Scientist: The target is a bacterial plasmid stabilization protein: MVWIVQLARSAKRTLDRAPARDRARLIEALAAMADNPFGGDIGRLKNQPATFRRRVGAFRIFFDVDPDRQVVAVVDIRRRTSATY

The starting antibody Fv is: VH: EVQLQQSGAELVKPGASVKLSCKASGYDFLLSYMHWVKQRPGQGLEWIGLIFPFGGKIYYNEKFKTRATLTVDKSSSTAYMQLSSLTSEDSAVYYCARTPLFKVEENDDVWGTGTTVTVSS VL: QIVLTQSPALMAASPGEKVTITCSVSSSVSGLRLHWYQQKSETSPKPWIYGTSNLESGVPIRFSGSGSGTSYSLTISSLEAEDAATYYCQQGSGSTYTFGGGTKLEIK

Backbone model:
Amino acid sequence: MVWIVQLARSAKRTLDRAPARDRARLIEALAAMADNPFGGDIGRLKNQPATFRRRVGAFRIFFDVDPDRQVVAVVDIRRRTSATY
Amino acid sequence: EVQLQQSGAELVKPGASVKLSCKASGYDFLLSYMHWVKQRPGQGLEWIGLIFPFGGKIYYNEKFKTRATLTVDKSSSTAYMQLSSLTSEDSAVYYCARTPLFKVEENDDVWGTGTTVTVSS
Amino acid sequence: QIVLTQSPALMAASPGEKVTITCSVSSSVSGLRLHWYQQKSETSPKPWIYGTSNLESGVPIRFSGSGSGTSYSLTISSLEAEDAATYYCQQGSGSTYTFGGGTKLEIK
């Protein structure tokens, strides 16, 4: 089953600015989410703008899903800090 | 500006193979799917398959899976489609078309101008 | 495999008439994945309507799209001579395209 991956502008900016190795890993993860949004290192979030987080090395992909339309909405991509889940 | 430059017309004999090229510019080649589409004279559009250049993942229309081969050259941002065991039914215009891996506010689908293949005995 | 069936395959209409072209899909799809292309003779297809109802840049407002599930349509509210073309519906499940057979629209 293939999903439509939608990136918020801020997530696209973070992806474009990531170091080359991290950007490659993020692209691989995003492409894998088009096949199965829940196939990676996924955590459910509480009281956050996004429902899910996928860990990708030093980065986190924050997203929601719309199963009826088969859409993955990537709300944000953040580099890990002590405050980032 | 996004552009897809397709190779020139091909005149080939039945039973031969042809390899068509599609050179991309004006976007990140690794962030897009590349599709190939066939159109016989006076007929509709027929999807052949797609390739994701970053990982090399390929999906084929089952009708073409045994004769079509999709490849990419990342360093030249060029996609290729090879079609083998040609018959007169393969005489058509072949388009490449780009769709972005991710949707950001705009639809960025782009089509090439097509390559005409003529299979003549 | 999802099959798209367009109706009619060929039609002719006069300038000013309302034209509706239909696209039936063999199983329910998301309207976000249903698109329309316009193709004039000897040119590549042009993206025309995306996600069922969103007009591509430069598409005249006399064009509209609607539908859901298994039934979709493209409508021209008042036909103009320049609208003569073949229209294709297309569904994409992300990694795959499936095209309808096309509707050739001619001007009387």

Where does it sit?

Colleague: Across the target's N-terminal strand, the helix around Ala31 and the loop near Arg69. H:Phe102 lies against target Val5, Leu7, Leu15 and Leu30, while H:Lys103 pairs with the strand's backbone. CDR-H2 covers the helix, and CDR-L1 reaches the loop. H: and L: mark the antibody's heavy and light chains, each numbered sequentially, and unprefixed residues are the target's. All structures and binding changes here are computed predictions, not observations.

Scientist: Each trial builds on the best design so far, the parent sequence. What does H:Y33M + L:S93D do?

Colleague: Predicted affinity is essentially unchanged, so the parent sequence stays. In CDR-H1, H:Tyr33 only grazes Ala34, whereas methionine rests against Val2. In CDR-L3, L:Ser93 has no steady partner, and aspartate just brushes Gln70.

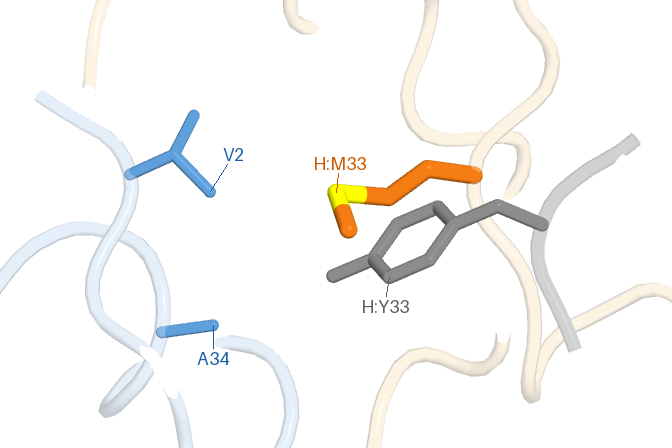
H:Y33M near target Val2 and Ala34, with the old side chain gray, the new one orange and target residues blue. In every panel, a dashed line is a polar contact in that particular model; the text goes by what most predictions agree on, which may be fewer bonds.

Scientist: And H:L101F + L:R33M?

Colleague: That is predicted to weaken binding and is dropped. H:Leu101 in CDR-H3 had touched Ala31, and L:Arg33 in CDR-L1 had hydrogen-bonded to the backbone of Val2 and Gln70. Methionine's side chain cannot donate such bonds, but the variant's placement is too uncertain to say what either new residue does.

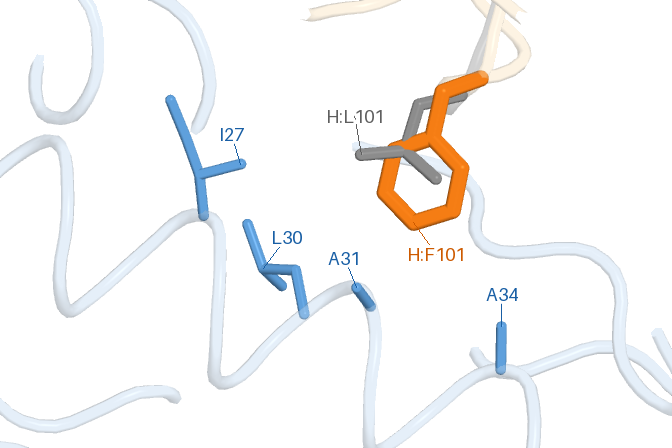
H:L101F beside target Ile27, Leu30, Ala31 and Ala34.

Scientist: What about H:L101V + H:F102L?

Colleague: Predicted affinity is much higher, and this becomes the parent sequence. H:Val101 trades the Ala31 contact for a backbone hydrogen bond with Val5. H:Leu102 keeps Val5 and Leu30, though not Leu7 or Leu15. H:Tyr59 loses its bond to Asp35, but H:Leu31, H:Tyr33 and H:Leu50 gain contacts with Ala31, Trp3 and Val2, respectively. Together, the smaller side chains may let the antibody settle closer to the strand.

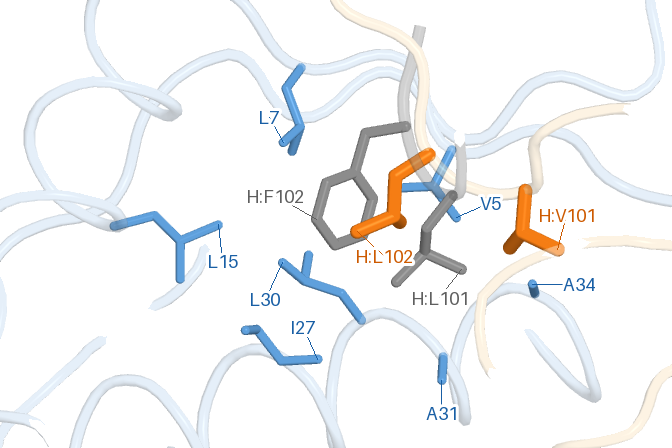
H:L101V + H:F102L among target Val5, Leu7, Leu15, Leu30 and Ala31.

Scientist: How does L:S30N + L:R33L compare with that?

Colleague: Predicted affinity decreases, so neither swap is kept. L:Ser30 lies against Arg69, while asparagine bonds to the Asp68 backbone. L:Arg33 now bonds to the backbone of Val2, Arg69 and Gln70, but leucine offers only packing on Gln70. One new hydrogen bond may not repay those lost.

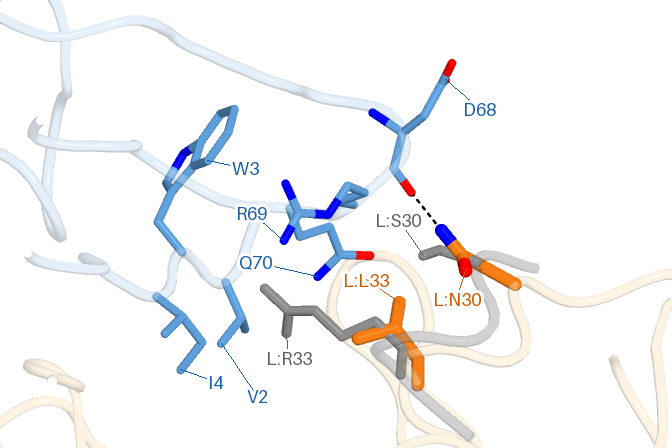
L:S30N + L:R33L near target Val2, Ile4, Asp68, Arg69 and Gln70.

Scientist: What happens with H:K103G + L:S93K?

Colleague: The pair is predicted to weaken binding greatly and is set aside. Glycine keeps the backbone bond to Val5 but loses H:Lys103's bond to Leu7 and its packing on Ile4. Neighboring H:Val104 also lets go of Gln6. L:Lys93, like serine, hardly reaches Gln70. Strand pairing looks looser, though this trial cannot apportion the blame.

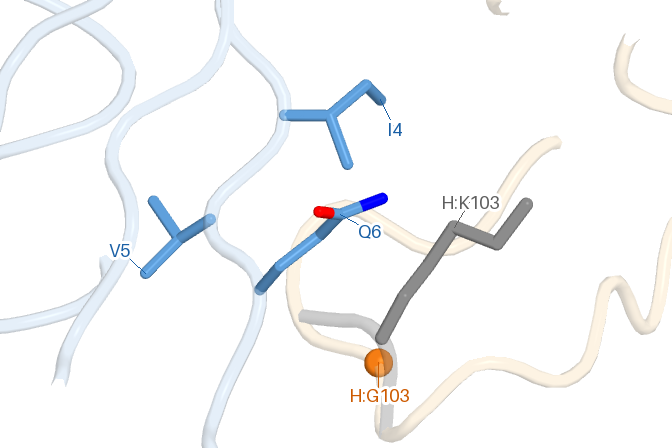
H:K103G alongside target Ile4, Val5 and Gln6.

Scientist: And in CDR-H2, H:F54Y + H:Y59R?

Colleague: Predicted affinity is far lower, so the parent sequence stands. H:Tyr54 covers Glu28, Ala31 and Ala32 just as phenylalanine does. H:Arg59 only skims Met1, whereas the tyrosine bonded to that residue's backbone and lay against Val2. Losing an aromatic ring at the target's greasy N-terminus is a plausible cause.

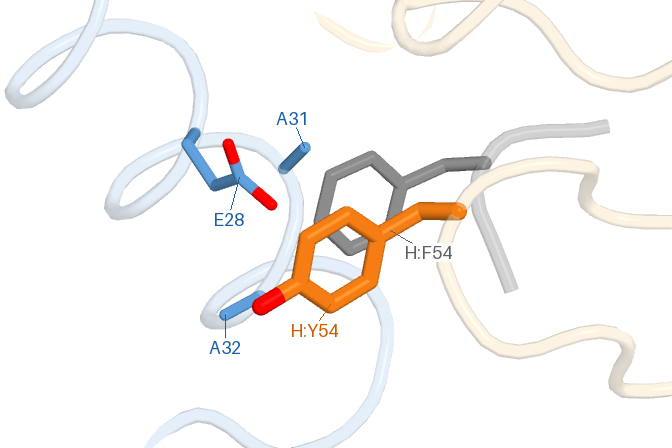
H:F54Y over target Glu28, Ala31 and Ala32.

Scientist: What comes of L:R33W + L:G94S?

Colleague: A large decrease in predicted affinity, and both are discarded. Tryptophan lies against Val2, Ile4 and Gln70 but retains only the Arg69 bond from arginine's backbone network. In CDR-L3, L:Gly94 bonds through its backbone to Val2 and Gln70, and serine keeps only the latter. Added bulk seems a poor substitute for these polar links.

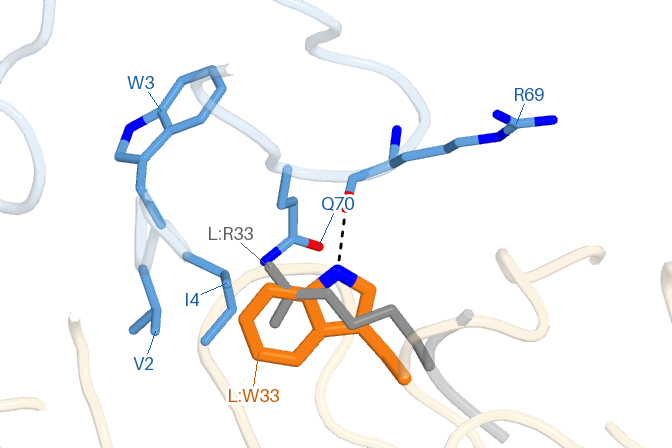
L:R33W with target Val2, Trp3, Ile4, Arg69 and Gln70.

Scientist: How about H:Y33S + H:F54V?

Colleague: These are predicted to weaken binding sharply and are not carried forward. In this parent sequence, H:Tyr33 covers Val2 and Trp3 and bonds to the Trp3 backbone, while serine makes no lasting contact. H:Val54 holds Glu28 and Ala31 but misses Ala32. Removing both rings probably leaves nonpolar surface uncovered.

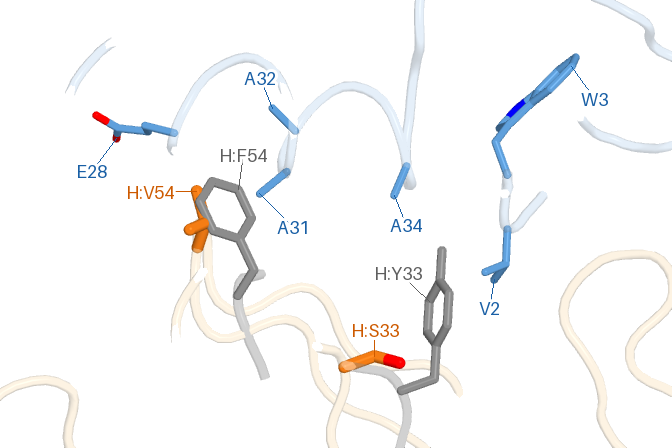
H:Y33S + H:F54V near target Val2, Trp3, Glu28, Ala31 and Ala32.

Scientist: What does H:F52W + H:E105D give?

Colleague: Much lower predicted affinity, so the parent sequence remains. H:Phe52 spans Ala31, Ala34 and Asp35, but tryptophan touches only Ala31, and nearby H:Lys57 loses its bond to the Asp35 backbone. H:Asp105 preserves glutamate's salt bridge with Arg9. The larger ring may fit the helix poorly, though the shorter acid could also contribute.

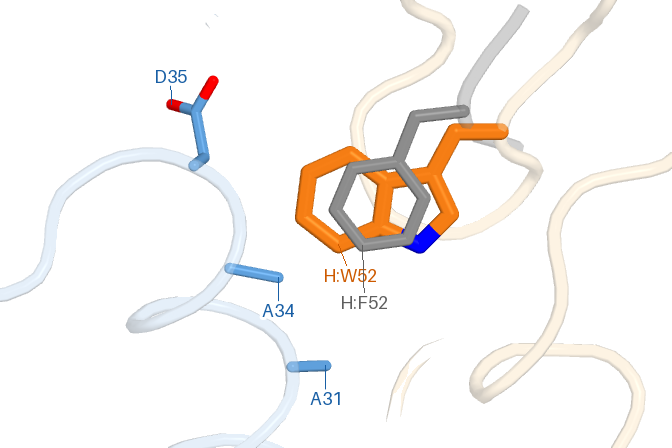
H:F52W facing target Ala31, Ala34 and Asp35.

Scientist: And H:F52H + L:S93K?

Colleague: Predicted affinity increases, making this the parent sequence. Histidine still lies against Ala31 and Asp35 and adds a hydrogen bond to Asp35, although H:Lys57 gives up its salt bridge there. H:Leu102 gains Leu7, and L:Lys93 remains at the fringe of Gln70. A compact polar ring plausibly suits a spot where alanine meets an acid, but the two swaps are not separated.

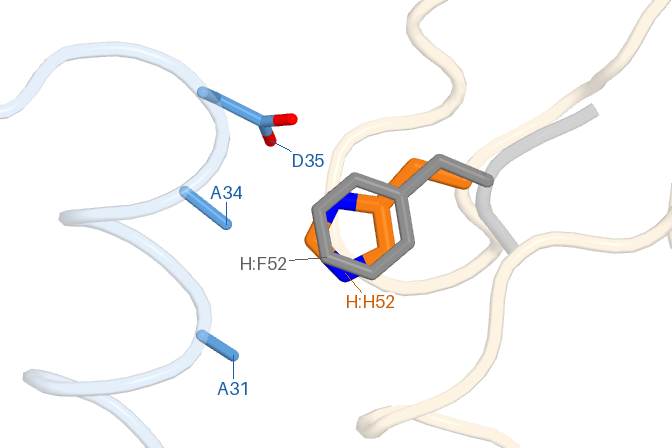
H:F52H facing target Ala31, Ala34 and Asp35.

Scientist: What is the result of H:E105A + L:G94D?

Colleague: Predicted affinity is far lower, and neither is retained. Alanine has no charge to pair with Arg9, so the salt bridge disappears. L:Asp94 keeps the Gln70 bond but loses glycine's backbone pairing with Val2, and L:Tyr97 comes away from Val2 too. Either swap could be costly.

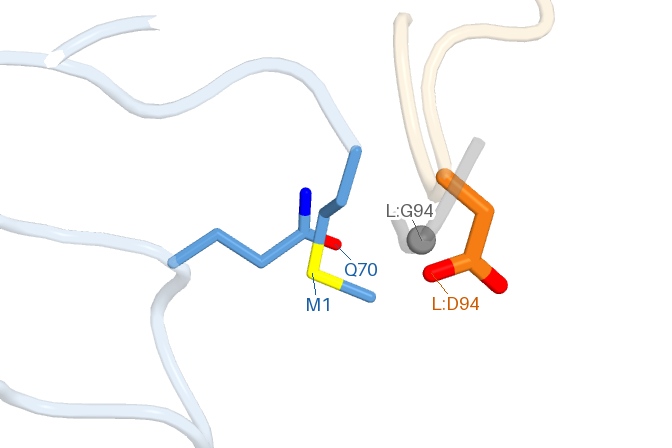
L:G94D near target Met1 and Gln70.

Scientist: And H:L30I + L:Y97F?

Colleague: Predicted affinity stays about level, and so the parent sequence is unchanged. H:Leu30 in CDR-H1 only brushes Ala31, while isoleucine leans on Ile27. L:Phe97 contacts Val2 as tyrosine does, suggesting that the hydroxyl adds little.

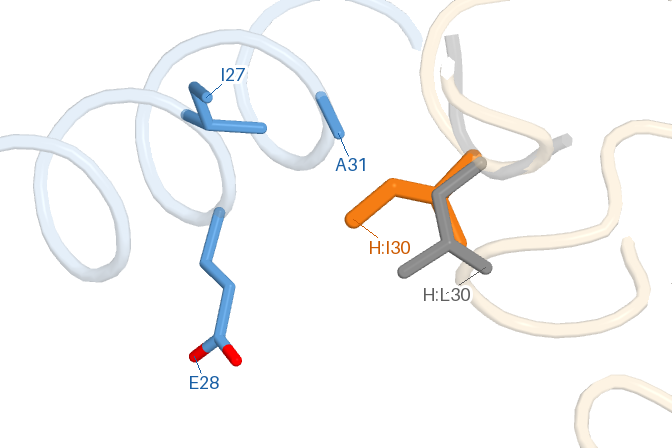
H:L30I beside target Ile27, Glu28 and Ala31.

Scientist: What about H:K103G + L:G94D?

Colleague: That is predicted to weaken binding greatly, and it is dropped. H:Gly103 keeps its Val5 bond but gives up lysine's contacts with Ile4, Gln6 and Leu7. L:Asp94 again lacks the Val2 bond. Both chains thus lose links to the target's N-terminal stretch, which new packing by H:Val101 apparently cannot offset.

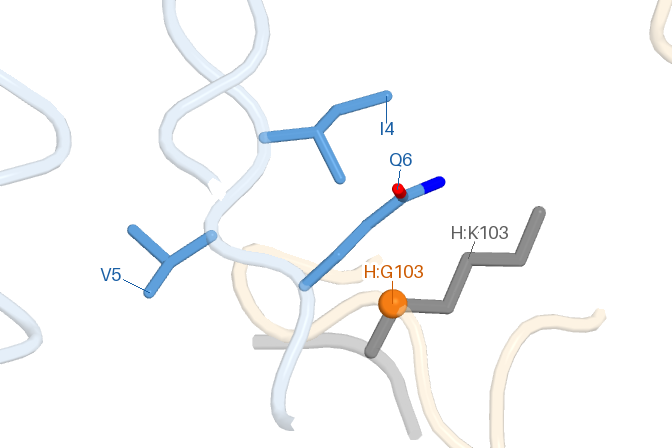
H:K103G alongside target Ile4, Val5 and Gln6.

Scientist: How does L:S30N + L:G94D fare?

Colleague: Predicted affinity decreases steeply, leaving the parent sequence in place. L:Asn30 exchanges serine's Arg69 contact for a glancing one with Asp68. L:Asp94 loses the Val2 bond, and adjacent L:Ser95 loses its bond to the Met1 backbone. Glycine may allow a close approach that a side chain disturbs.

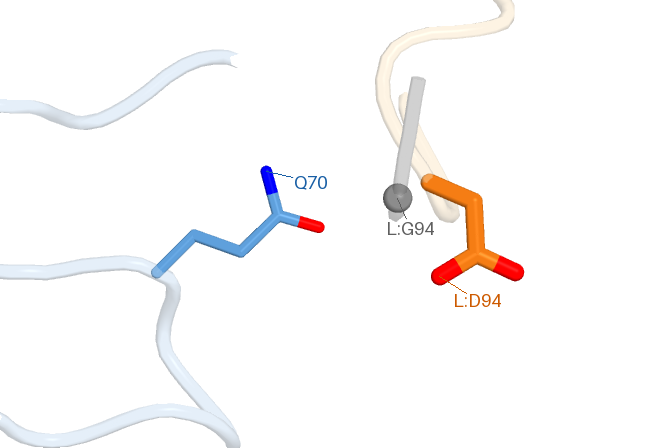
L:G94D next to target Gln70.

Scientist: And H:K103G + L:L32N?

Colleague: There is no clear change in predicted affinity, so the parent sequence stays. H:Gly103 again holds only Val5. In CDR-L1, asparagine keeps leucine's contact with Arg69 and adds a hydrogen bond to its backbone. That bond might compensate, or losing the lysine may cost less than the earlier pairs suggested.

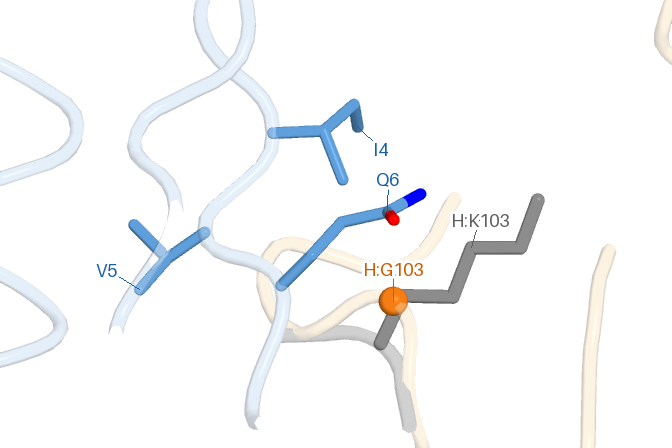
H:K103G alongside target Ile4, Val5 and Gln6.

Scientist: What does H:L30I + L:G94D do?

Colleague: Predicted affinity is lower, and the pair is not kept. H:Ile30 rests on Ile27 and Ala31. This time L:Asp94 keeps both of glycine's bonds, though L:Ser95 again loses Met1. Since H:L30I appeared in a neutral pair, aspartate is the likelier cause, but a broken Val2 bond cannot be the whole explanation.

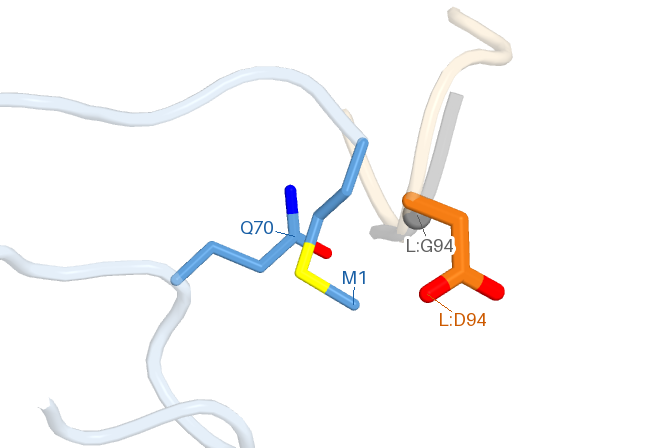
L:G94D near target Met1 and Gln70.

Scientist: And H:L30I + H:H52N?

Colleague: This is predicted to weaken binding and is set aside. H:Ile30 only grazes the helix. Asparagine preserves histidine's hydrogen bond to Asp35 but loses Ala31, as does H:Leu31. The hydrogen bond alone seems insufficient without a ring to cover the alanine.

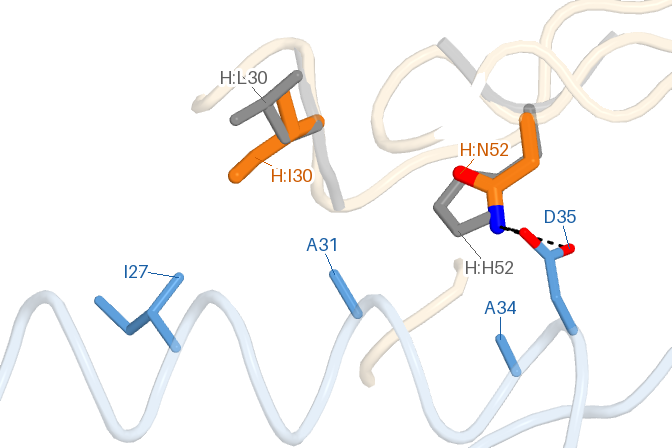
H:L30I + H:H52N near target Ile27, Ala31, Ala34 and Asp35.

Scientist: Which design is best overall?

Colleague: The one carrying H:F52H + H:L101V + H:F102L + L:S93K. Its predicted affinity is much higher than the starting antibody's, and its interface is modelled with confidence.

Its sequence is: VH: EVQLQQSGAELVKPGASVKLSCKASGYDFLLSYMHWVKQRPGQGLEWIGLIHPFGGKIYYNEKFKTRATLTVDKSSSTAYMQLSSLTSEDSAVYYCARTPVLKVEENDDVWGTGTTVTVSS VL: QIVLTQSPALMAASPGEKVTITCSVSSSVSGLRLHWYQQKSETSPKPWIYGTSNLESGVPIRFSGSGSGTSYSLTISSLEAEDAATYYCQQGKGSTYTFGGGTKLEIK

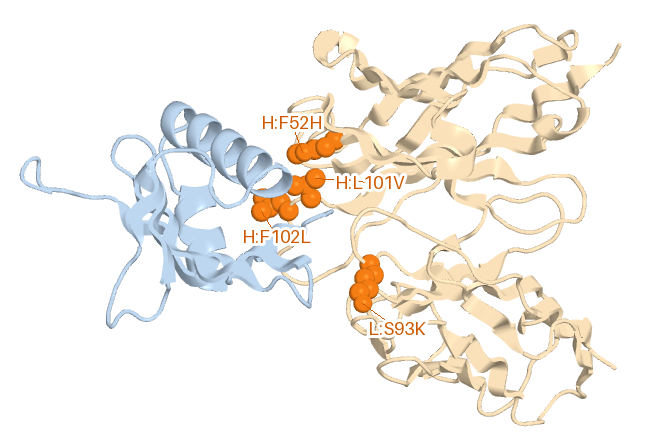
The final complex, with the target pale blue, the antibody pale orange and side chains that differ from the start as orange spheres.

Scientist: So what does this target want from a binder?

Colleague: The predictions favor a CDR-H3 that pairs with the backbone from Val5 to Leu7, with modest aliphatic side chains at H:101 and H:102, the latter reaching Val5, Leu7 and Leu30. An acid at H:105 meets Arg9, while the need for H:Lys103 is less certain.

On the helix, they favor histidine at H:52, touching Ala31 while bonding to Asp35, and phenylalanine at H:54. Around Met1 to Trp3, they favor aromatic rings at H:33, H:59 and L:97, arginine at L:33 to bond with the backbone, and glycine at L:94.

Avoid a side chain at L:94, nonpolar replacements for L:Arg33, and tryptophan or asparagine at H:52. Every design with one of these has lower predicted affinity, though each came with a second swap, so the individual effects remain inferences.